Interviewer: How does an antibody grip a polar patch of helix and loop, where lysines and an arginine sit among hydroxyl and amide groups that water already satisfies? That is the problem on this bacterial Fis family transcriptional regulator.

The target is: MKSSNPQIGSAFDDYLEAEDLLTEANEIAIKRVIAWQLQQEITSKQMTKTSVAKAMGTSRAAVDRLLDPTNTSVTLNTLGKAASVLGKRIKIELVEG

The starting antibody Fv is: VH: EVQLVESGGGLIQPGGSLRLSCVVSGFTISDSDMSWIRQAPGKGLEWVSVIEKNGSTSYADSVKGRFTISRDSSQNTLYLQMNSLRAEDTAVYYCARLESDPEAWGQGTLVTVSS VL: DIQMTQSPSPLSASVGDRVTITCQASQDIFINLNWYQQKPGKAPKLLIHDAKKLQAGVPSRFSGSGSGTDFTFTISSLQPEDIATYYCQQDMSLPLTFGGGTKVEIK

This is the structural model for those sequences.
Amino acid sequence: MKSSNPQIGSAFDDYLEAEDLLTEANEIAIKRVIAWQLQQEITSKQMTKTSVAKAMGTSRAAVDRLLDPTNTSVTLNTLGKAASVLGKRIKIELVEG
Amino acid sequence: EVQLVESGGGLIQPGGSLRLSCVVSGFTISDSDMSWIRQAPGKGLEWVSVIEKNGSTSYADSVKGRFTISRDSSQNTLYLQMNSLRAEDTAVYYCARLESDPEAWGQGTLVTVSS
Amino acid sequence: DIQMTQSPSPLSASVGDRVTITCQASQDIFINLNWYQQKPGKAPKLLIHDAKKLQAGVPSRFSGSGSGTDFTFTISSLQPEDIATYYCQQDMSLPLTFGGGTKVEIK
Repeated sequence: MKSSNPQIGSAFDDYLEAEDLLTEANEIAIKRVIAWQLQQEITSKQMTKTSVAKAMGTSRAAVDRLLDPTNTSVTLNTLGKAASVLGKRIKIELVEG
Repeated sequence: EVQLVESGGGLIQPGGSLRLSCVVSGFTISDSDMSWIRQAPGKGLEWVSVIEKNGSTSYADSVKGRFTISRDSSQNTLYLQMNSLRAEDTAVYYCARLESDPEAWGQGTLVTVSS
Repeated sequence: DIQMTQSPSPLSASVGDRVTITCQASQDIFINLNWYQQKPGKAPKLLIHDAKKLQAGVPSRFSGSGSGTDFTFTISSLQPEDIATYYCQQDMSLPLTFGGGTKVEIK
């Protein structure tokens, strides 16, 4: 997003706050989709979250965070391991804004 | 000082209903997956149901459609609504917090389904 | 569903004996195997998780081994307080399933 320079201070602060909120909303939306998809796969395979954690080589707490739709602090490595354990692959694309 | 206390068991006729309760102390019930496990007299252990932290529920095939697991976070209580009871549902019912360190189990409540 | 076959049942042994209980899963469960002890009138107590990891406070005479489909639970020197029924249980998939139990008695 390109910023305007006609106002410095208050307008710049408002722009940053709005952009931060929009970015956070997008991250939550993306995480909701991924978390839902992972949960559906775990459920369809009738796996326990404990067995998923063991197969991923991680803690049960990390799997809980991965499945939490509001926790956006997840690494690509963790997502890749989860997908692999579930027999899935992840595709990520940058699209026009 | 985690403690789970079951109640609501008793003698009931086939086709009847009972609701079991499990009052939890020492942790907030919605922060954990909570399970029901049963044991028929003189027999082994059988998993019945789980309610996961996120609210998702799962059931053993033998009880699916007849039993409902639920919880009330304000009362820190787990429930098992048992409908259309059959003789083979006769068992001691335990509530448990599994997949945790330490695990926590109640002492069980007896349900007897008999004419 | 994953069936768990446990043997022997029952088992009689003398104080000080080495006791071995086996558990076989109907399909590969990796290390997703727990061992429980249950004394009469009491809830089950988890002794071993992940096939071989002792719970805190569990005496070192208890041990577990195995992976995949074949698992072993051992009491290296049976004590009078070890009289109980022992269950294996898989946590690989739902429904969670238990072995049929091994009642250990002192002869």

Designer: The starting design offers carboxylates to target Lys49, Lys54 and Arg60, and backbone hydrogen bonds to the loop from Gln46 to Thr48. All structures and outcomes here are computed predictions, not measurements. H: and L: mark the heavy and light chains, target residues have no prefix, and numbering is sequential along each chain. Each step modifies the best design so far, the incumbent.

Interviewer: What does H:p.Lys53Tyr/L:p.Ser93Thr/L:p.Leu94Asn do?

Designer: It ranks worse. In the incumbent, L:Leu94 of CDR-L3 rests against Thr48 and pairs its backbone with that of Gln46, while the other two residues only graze the target. The variant cannot be placed reliably, so losing leucine's packing is just one possible cause.

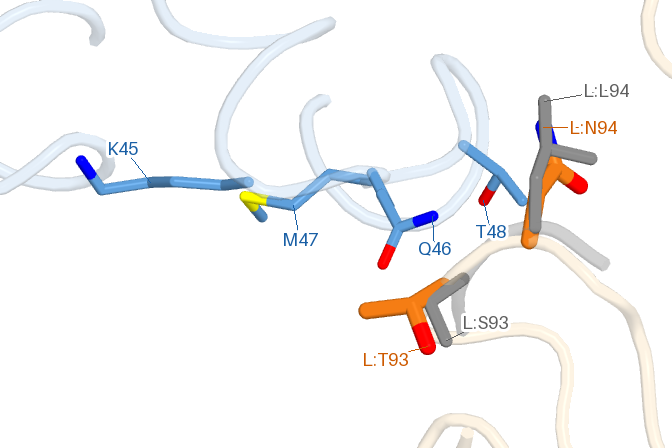
L:p.Ser93Thr/L:p.Leu94Asn beside Gln46, Met47 and Thr48, with old side chains gray, new ones orange and target residues blue. In every panel, a dashed line is a polar contact in that particular model; the text counts only contacts that most of the models share.

Interviewer: And L:p.Ile31Leu/L:p.Asp91Lys/L:p.Leu94Met?

Designer: Computed binding goes down. L:Asp91 in CDR-L3 forms a salt bridge with Lys54, and lysine there would set like charges together. Repulsion is plausible, but no dependable structure emerges and the substitutions are not separated.

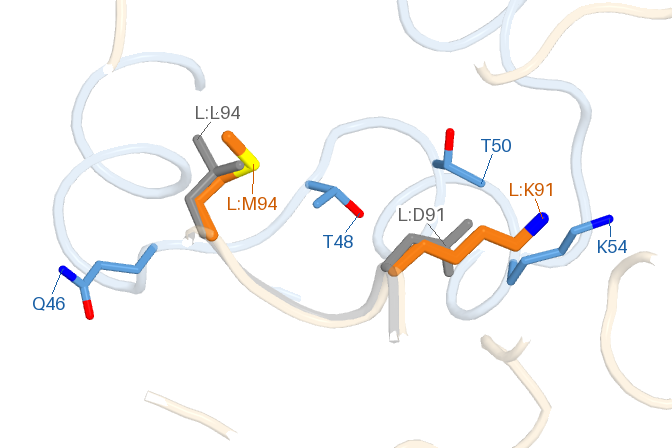
L:p.Asp91Lys/L:p.Leu94Met with Gln46, Thr48, Thr50 and Lys54.

Interviewer: What about H:p.Lys53Asn/L:p.Phe30Glu/L:p.Asp91Asn?

Designer: That is a poorer predicted binder, with an uncertain placement. Of the replaced residues, only L:Asp91 makes substantial contact. Asparagine keeps its size but drops the charge that attracts Lys54, which may be the cost.

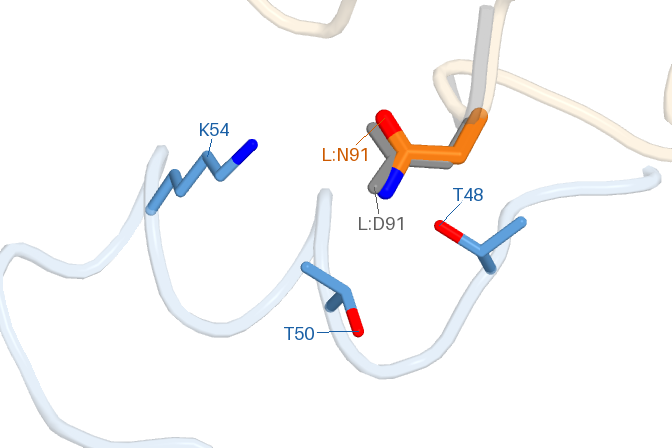
L:p.Asp91Asn near Thr48, Thr50 and Lys54.

Interviewer: How does L:p.Asn32Asp fare?

Designer: It is predicted to weaken binding. L:Asn32 in CDR-L1 lies against Ser51 and Lys54 and hydrogen-bonds to the lysine. An acid might seem attractive there, but L:Asp50 and L:Asp91 already engage Lys54, so it may crowd negative charges together. Its actual contacts are unresolved.

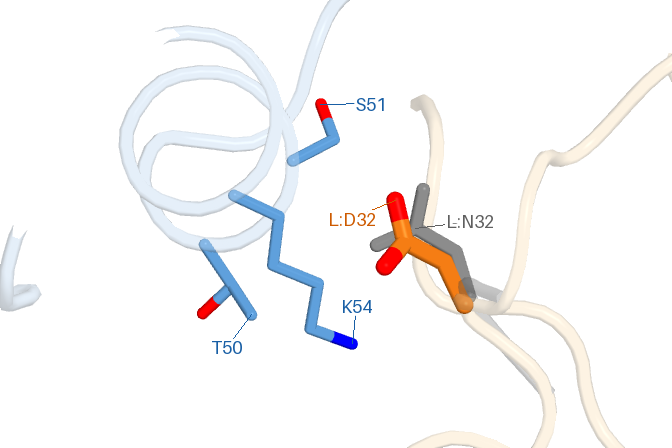
L:p.Asn32Asp overlaid on the incumbent's pose, with Thr50, Ser51 and Lys54.

Interviewer: Take H:p.Glu52Asp/L:p.Asp50Glu/L:p.Met92Phe.

Designer: This step ranks worse. H:Glu52 in CDR-H2 pairs with Lys49, L:Asp50 in CDR-L2 pairs with Lys54, and the backbone of L:Met92 bonds to Thr48 and Ser51. Both acids keep their charge but change their reach, which could misalign them. Without a trustworthy structure, the phenylalanine remains a suspect too.

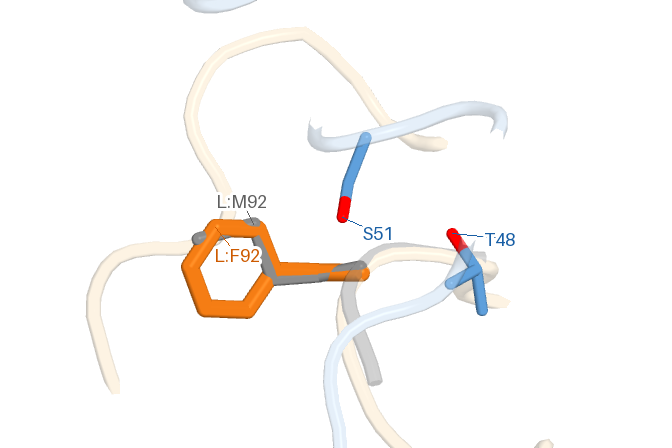
L:p.Met92Phe superimposed on the incumbent's pose, beside Thr48 and Ser51.

Interviewer: What happens with L:p.Asn32Val/L:p.Asp50Arg/L:p.Leu94Ser?

Designer: Computed binding drops sharply, and no clear arrangement emerges. Valine cannot supply the hydrogen bond to Lys54, arginine reverses a charge facing that lysine, and serine offers Thr48 less surface. Any of these could contribute.

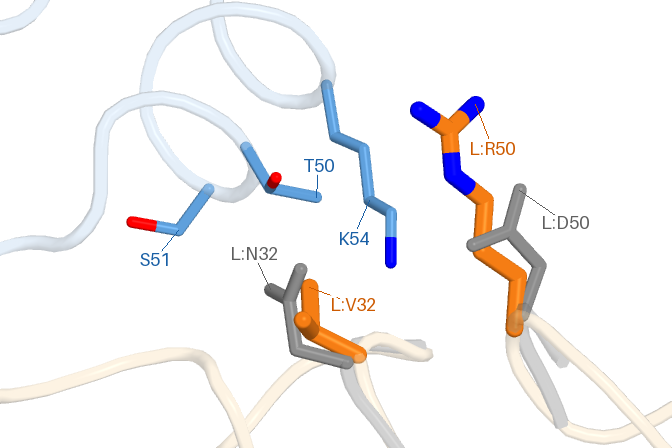
L:p.Asn32Val/L:p.Asp50Arg laid over the incumbent's pose, with Thr50, Ser51 and Lys54.

Interviewer: And L:p.Leu94Tyr?

Designer: It is predicted to strengthen binding and becomes the incumbent. Like leucine, tyrosine bonds to the Gln46 backbone and leans on Thr48, while elsewhere H:Asp33 loses its salt bridge to Lys49. The ring may cover Thr48 better, but the contacts alone do not explain the gain.

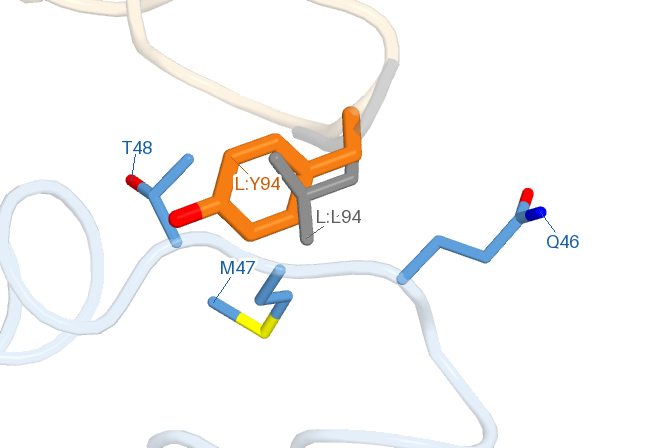
L:p.Leu94Tyr beside Gln46, Met47 and Thr48.

Interviewer: What about L:p.Tyr94Ser at the same position?

Designer: Computed binding falls. Serine keeps the backbone bond to Gln46 but no longer covers Thr48. The H:Asp33 bridge to Lys49 returns, L:Asp91 meets Thr50 and L:Ser93 bonds to the Gln46 backbone, yet these do not compensate. That suggests bulk against Thr48 matters.

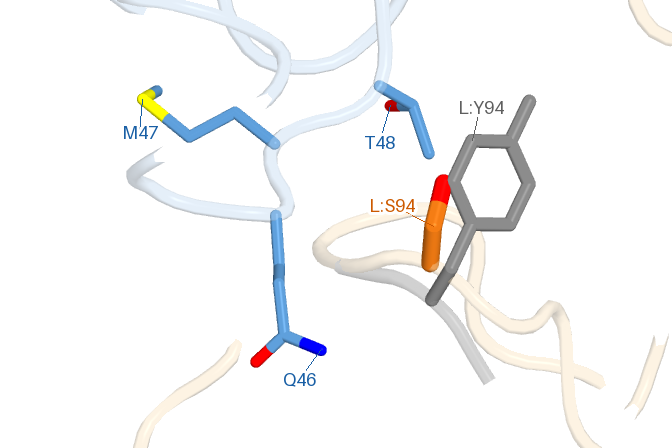
L:p.Tyr94Ser with Gln46, Met47 and Thr48.

Interviewer: How does L:p.Ile31Trp/L:p.Asp50His/L:p.Leu96Arg compare?

Designer: It ranks far worse. L:Ile31 and L:Leu96 only brush Lys54 and Thr48, respectively, but L:Asp50 supplies a salt bridge. Removing that acid while adding arginine probably suits this positive surface badly, though the variant's geometry is uncertain.

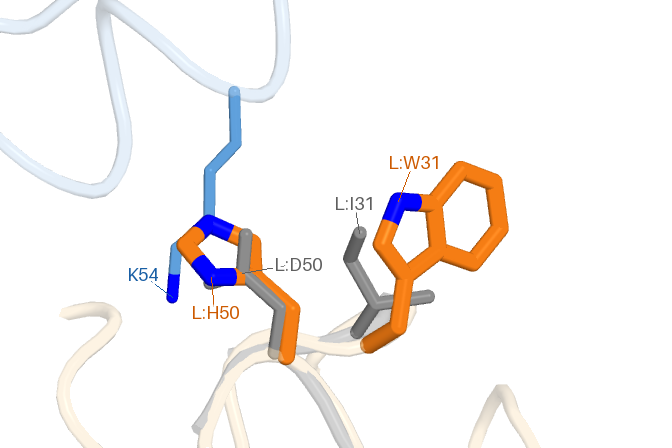
L:p.Ile31Trp/L:p.Asp50His overlaid on the incumbent's pose, near Lys54.

Interviewer: And L:p.Phe30Leu?

Designer: It is predicted to destabilize the complex greatly. L:Phe30 in CDR-L1 has no lasting contact in the starting design, but in the incumbent it lies against Lys54. A flat ring may support the lysine's hydrocarbon stem better than branched leucine can. There is no reliable structure to check this against.

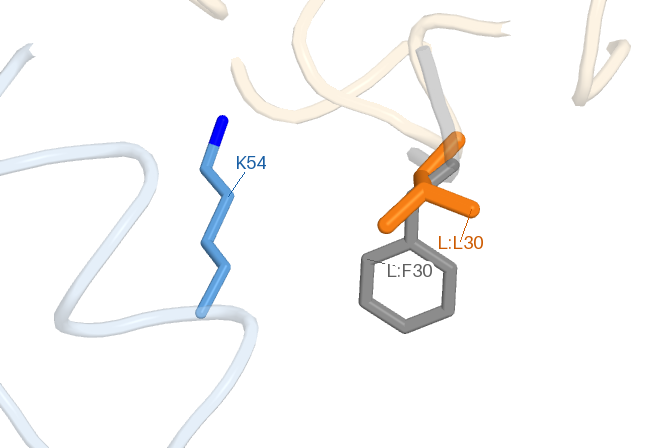
L:p.Phe30Leu beside Lys54.

Interviewer: What does L:p.Asn32Tyr do?

Designer: It gives a much poorer predicted binder, with no settled orientation. A large ring may not fit where asparagine sits against Ser51 and Lys54. Since aspartate also ranks worse, this position seems to prefer a small, neutral, polar side chain.

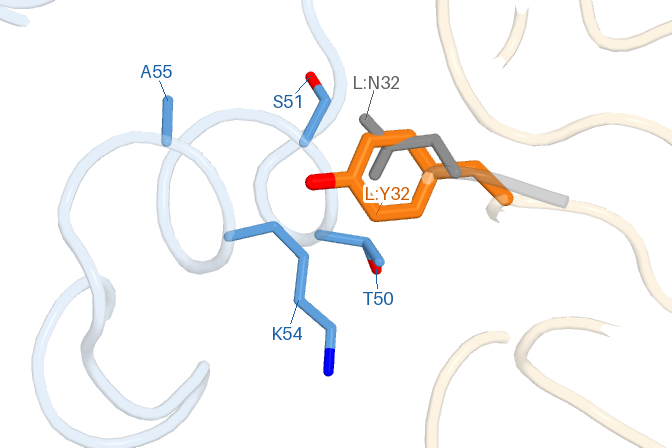
L:p.Asn32Tyr among Thr50, Ser51, Lys54 and Ala55.

Interviewer: Take H:p.Glu99Gln/L:p.Phe30Tyr/L:p.Asp91Glu.

Designer: Computed binding goes up, and all three substitutions carry forward. In CDR-H3, H:Glu99 has a salt bridge to Arg60 and a hydrogen bond to Thr50; glutamine instead bonds to Thr48 and nestles against both threonines. L:Tyr30 keeps a ring on Lys54, L:Glu91 keeps the Lys54 bridge and the backbone bond to Thr48, and L:Ile31 now presses against Lys54. Closer packing may outweigh the lost charge pair, but no single substitution can take the credit.

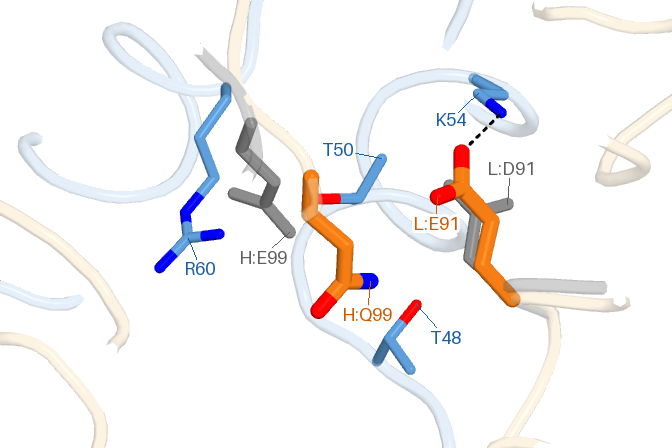
H:p.Glu99Gln/L:p.Asp91Glu with Thr48, Thr50, Lys54 and Arg60.

Interviewer: What about H:p.Asp33Glu/H:p.Lys53Asn/L:p.Tyr94Glu?

Designer: It is predicted to weaken binding substantially. H:Glu33 in CDR-H1 still pairs with Arg60, but the incumbent's salt bridge from H:Lys53 to Asp64 becomes a hydrogen bond. L:Glu94 retains the Gln46 backbone bond and loses the Thr48 packing. H:Gln99 also loses its bond to Thr48, and L:Tyr30 and L:Ile31 come off Lys54, suggesting a widespread loosening.

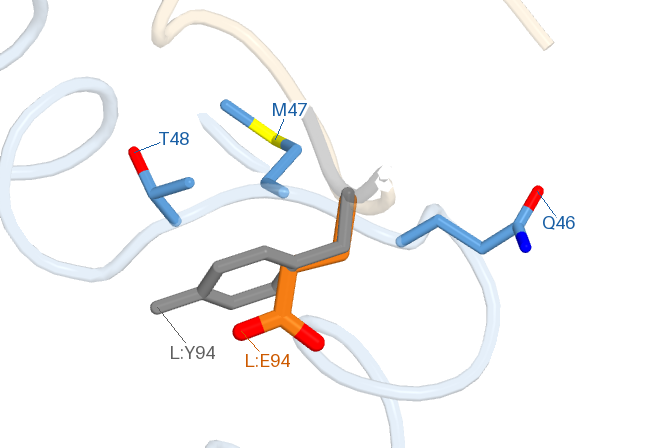
L:p.Tyr94Glu near Gln46, Met47 and Thr48.

Interviewer: And H:p.Asp33Tyr/H:p.Asn54Gly/L:p.Tyr94Leu?

Designer: This step ranks far worse and cannot be positioned with confidence. It removes the acid facing Arg60 and the H:Asn54 side chain, at a position that hydrogen-bonds to Gln39. It also restores the less favored L:Leu94. How the loss divides among them is unknown.

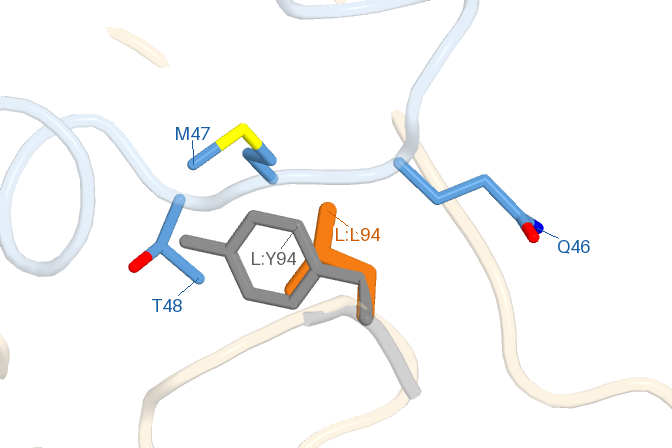
L:p.Tyr94Leu beside Gln46, Met47 and Thr48.

Interviewer: How does H:p.Asp33Asn/L:p.Tyr30Trp/L:p.Asp50Leu fare?

Designer: Computed binding falls steeply. Arg60 and Lys54 each lose an acidic partner, and the ring beside Lys54 grows. Lost charge pairing is a reasonable guess, though the new contacts are undetermined and tryptophan cannot be judged separately.

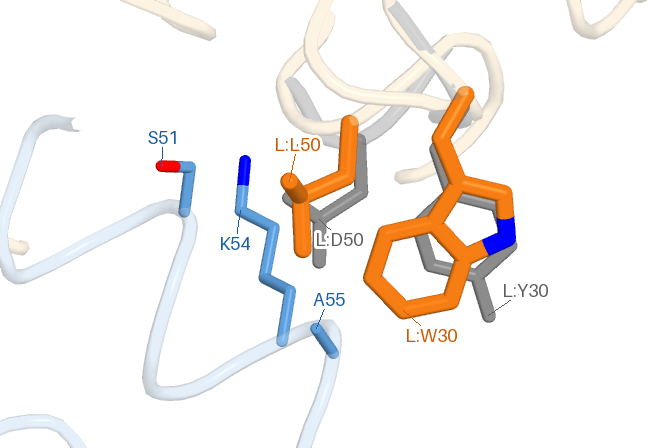
L:p.Tyr30Trp/L:p.Asp50Leu superimposed on the incumbent's pose, with Ser51, Lys54 and Ala55.

Interviewer: What happens with H:p.Lys53Ser/H:p.Gln99Leu/L:p.Met92Tyr?

Designer: The combination is predicted to stabilize the complex and becomes the incumbent. H:Ser53 gives up the Asp64 bridge and merely skims Arg60. H:Leu99 loses the hydrogen bond to Thr48 but stays against both threonines, and its backbone bonds to Thr50. L:Tyr92 preserves the backbone bonds to Thr48 and Ser51 while adding packing against Met47 and Ser51, and L:Tyr94 gains another hydrogen bond to Gln46. Burying more nonpolar surface may explain the joint gain.

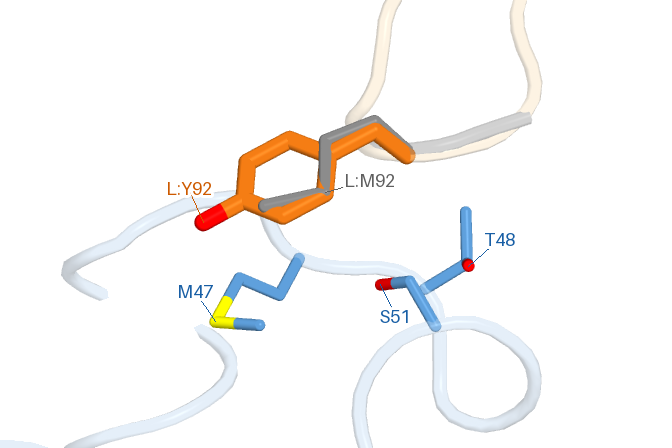
L:p.Met92Tyr with Met47, Thr48 and Ser51.

Interviewer: And L:p.Glu91Asp/L:p.Tyr94Gly/L:p.Leu96Gly?

Designer: That is a far poorer predicted binder, and it docks differently. L:Asp91 now touches Thr50 and bonds through its backbone to Arg60, abandoning Thr48 and Lys54. L:Gly94 loses Gln46 and Thr48, and L:Gly96 makes no consistent contact. The glycines remove bulk and may leave CDR-L3 too flexible to hold the target loop.

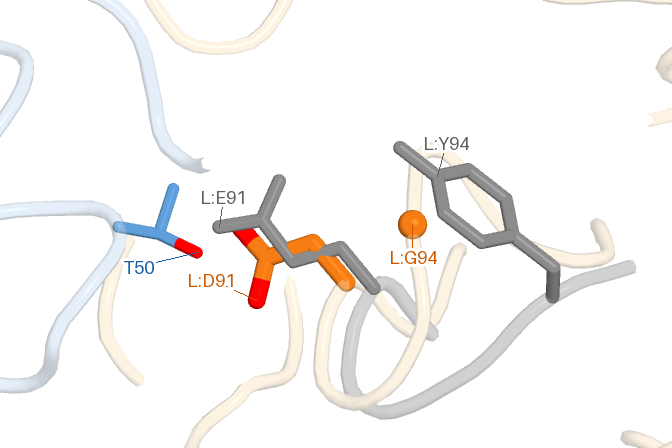
L:p.Glu91Asp/L:p.Tyr94Gly near Thr50, with the incumbent laid over the variant's pose.

Interviewer: What does L:p.Asp50Phe do?

Designer: It is predicted to weaken binding greatly. Phenylalanine still touches Lys54 but cannot pair with its charge. Lys54 also loses its bonds to L:Asn32 and L:Glu91, the latter now bonding to Thr50, while H:Leu99 loses its own Thr50 bond. The aspartate appears to hold the lysine in place for its other partners.

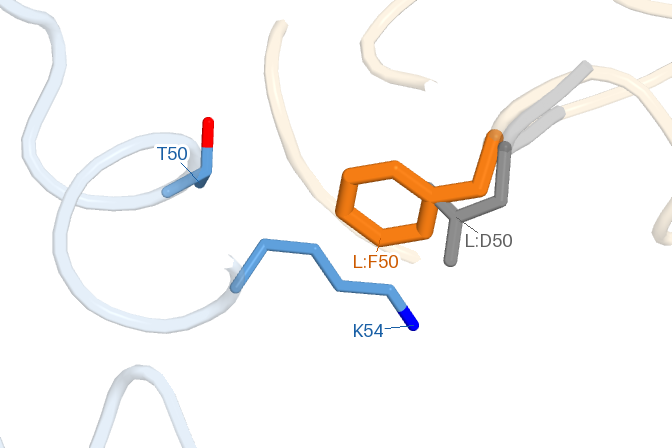
L:p.Asp50Phe beside Thr50 and Lys54.

Interviewer: Which design ranks best overall?

Designer: The one carrying H:p.Lys53Ser/H:p.Glu99Leu/L:p.Phe30Tyr/L:p.Asp91Glu/L:p.Met92Tyr/L:p.Leu94Tyr relative to the start. It ranks far better than the starting design, although confidence in its predicted interface is only moderate.

Its sequence is: VH: EVQLVESGGGLIQPGGSLRLSCVVSGFTISDSDMSWIRQAPGKGLEWVSVIESNGSTSYADSVKGRFTISRDSSQNTLYLQMNSLRAEDTAVYYCARLLSDPEAWGQGTLVTVSS VL: DIQMTQSPSPLSASVGDRVTITCQASQDIYINLNWYQQKPGKAPKLLIHDAKKLQAGVPSRFSGSGSGTDFTFTISSLQPEDIATYYCQQEYSYPLTFGGGTKVEIK

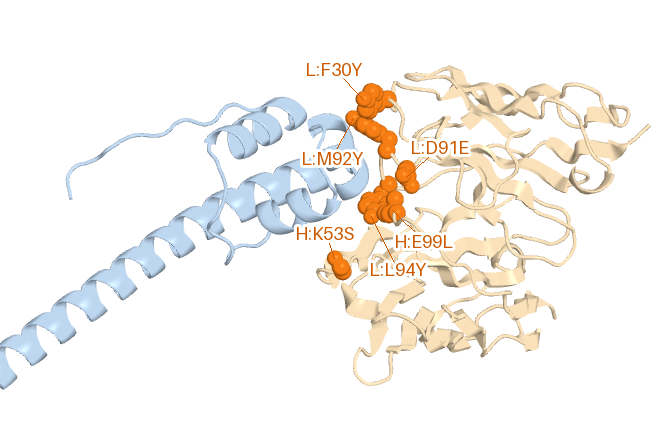
The whole final complex, with the target pale blue, the binder pale orange and side chains that differ from the start as orange spheres.

Interviewer: So what does this target want from a binder?

Designer: The predictions favor surrounding Lys54 with acids at L:50 and L:91, a neutral asparagine at L:32, and phenylalanine or tyrosine at L:30. H:Asp33 and H:Glu52 complement Arg60 and Lys49, though neither is changed in isolation.

Along the target loop, they favor CDR-L3 backbone hydrogen bonds supported by large side chains: tyrosine at L:94 against Thr48, and tyrosine at L:92 against Met47 and Ser51. An uncharged residue at H:99 suits Thr48 and Thr50. The evidence for L:92 and H:99, and for glutamate over aspartate at L:91, comes only from combined substitutions.

They disfavor removing or reversing the negative charges around Lys54, putting an acid or a large ring at L:32, placing leucine at L:30, and shrinking L:94. Not every salt bridge needs keeping, since those from H:53 and H:99 disappear in steps that rank better. Those to Lys54 persist in every incumbent.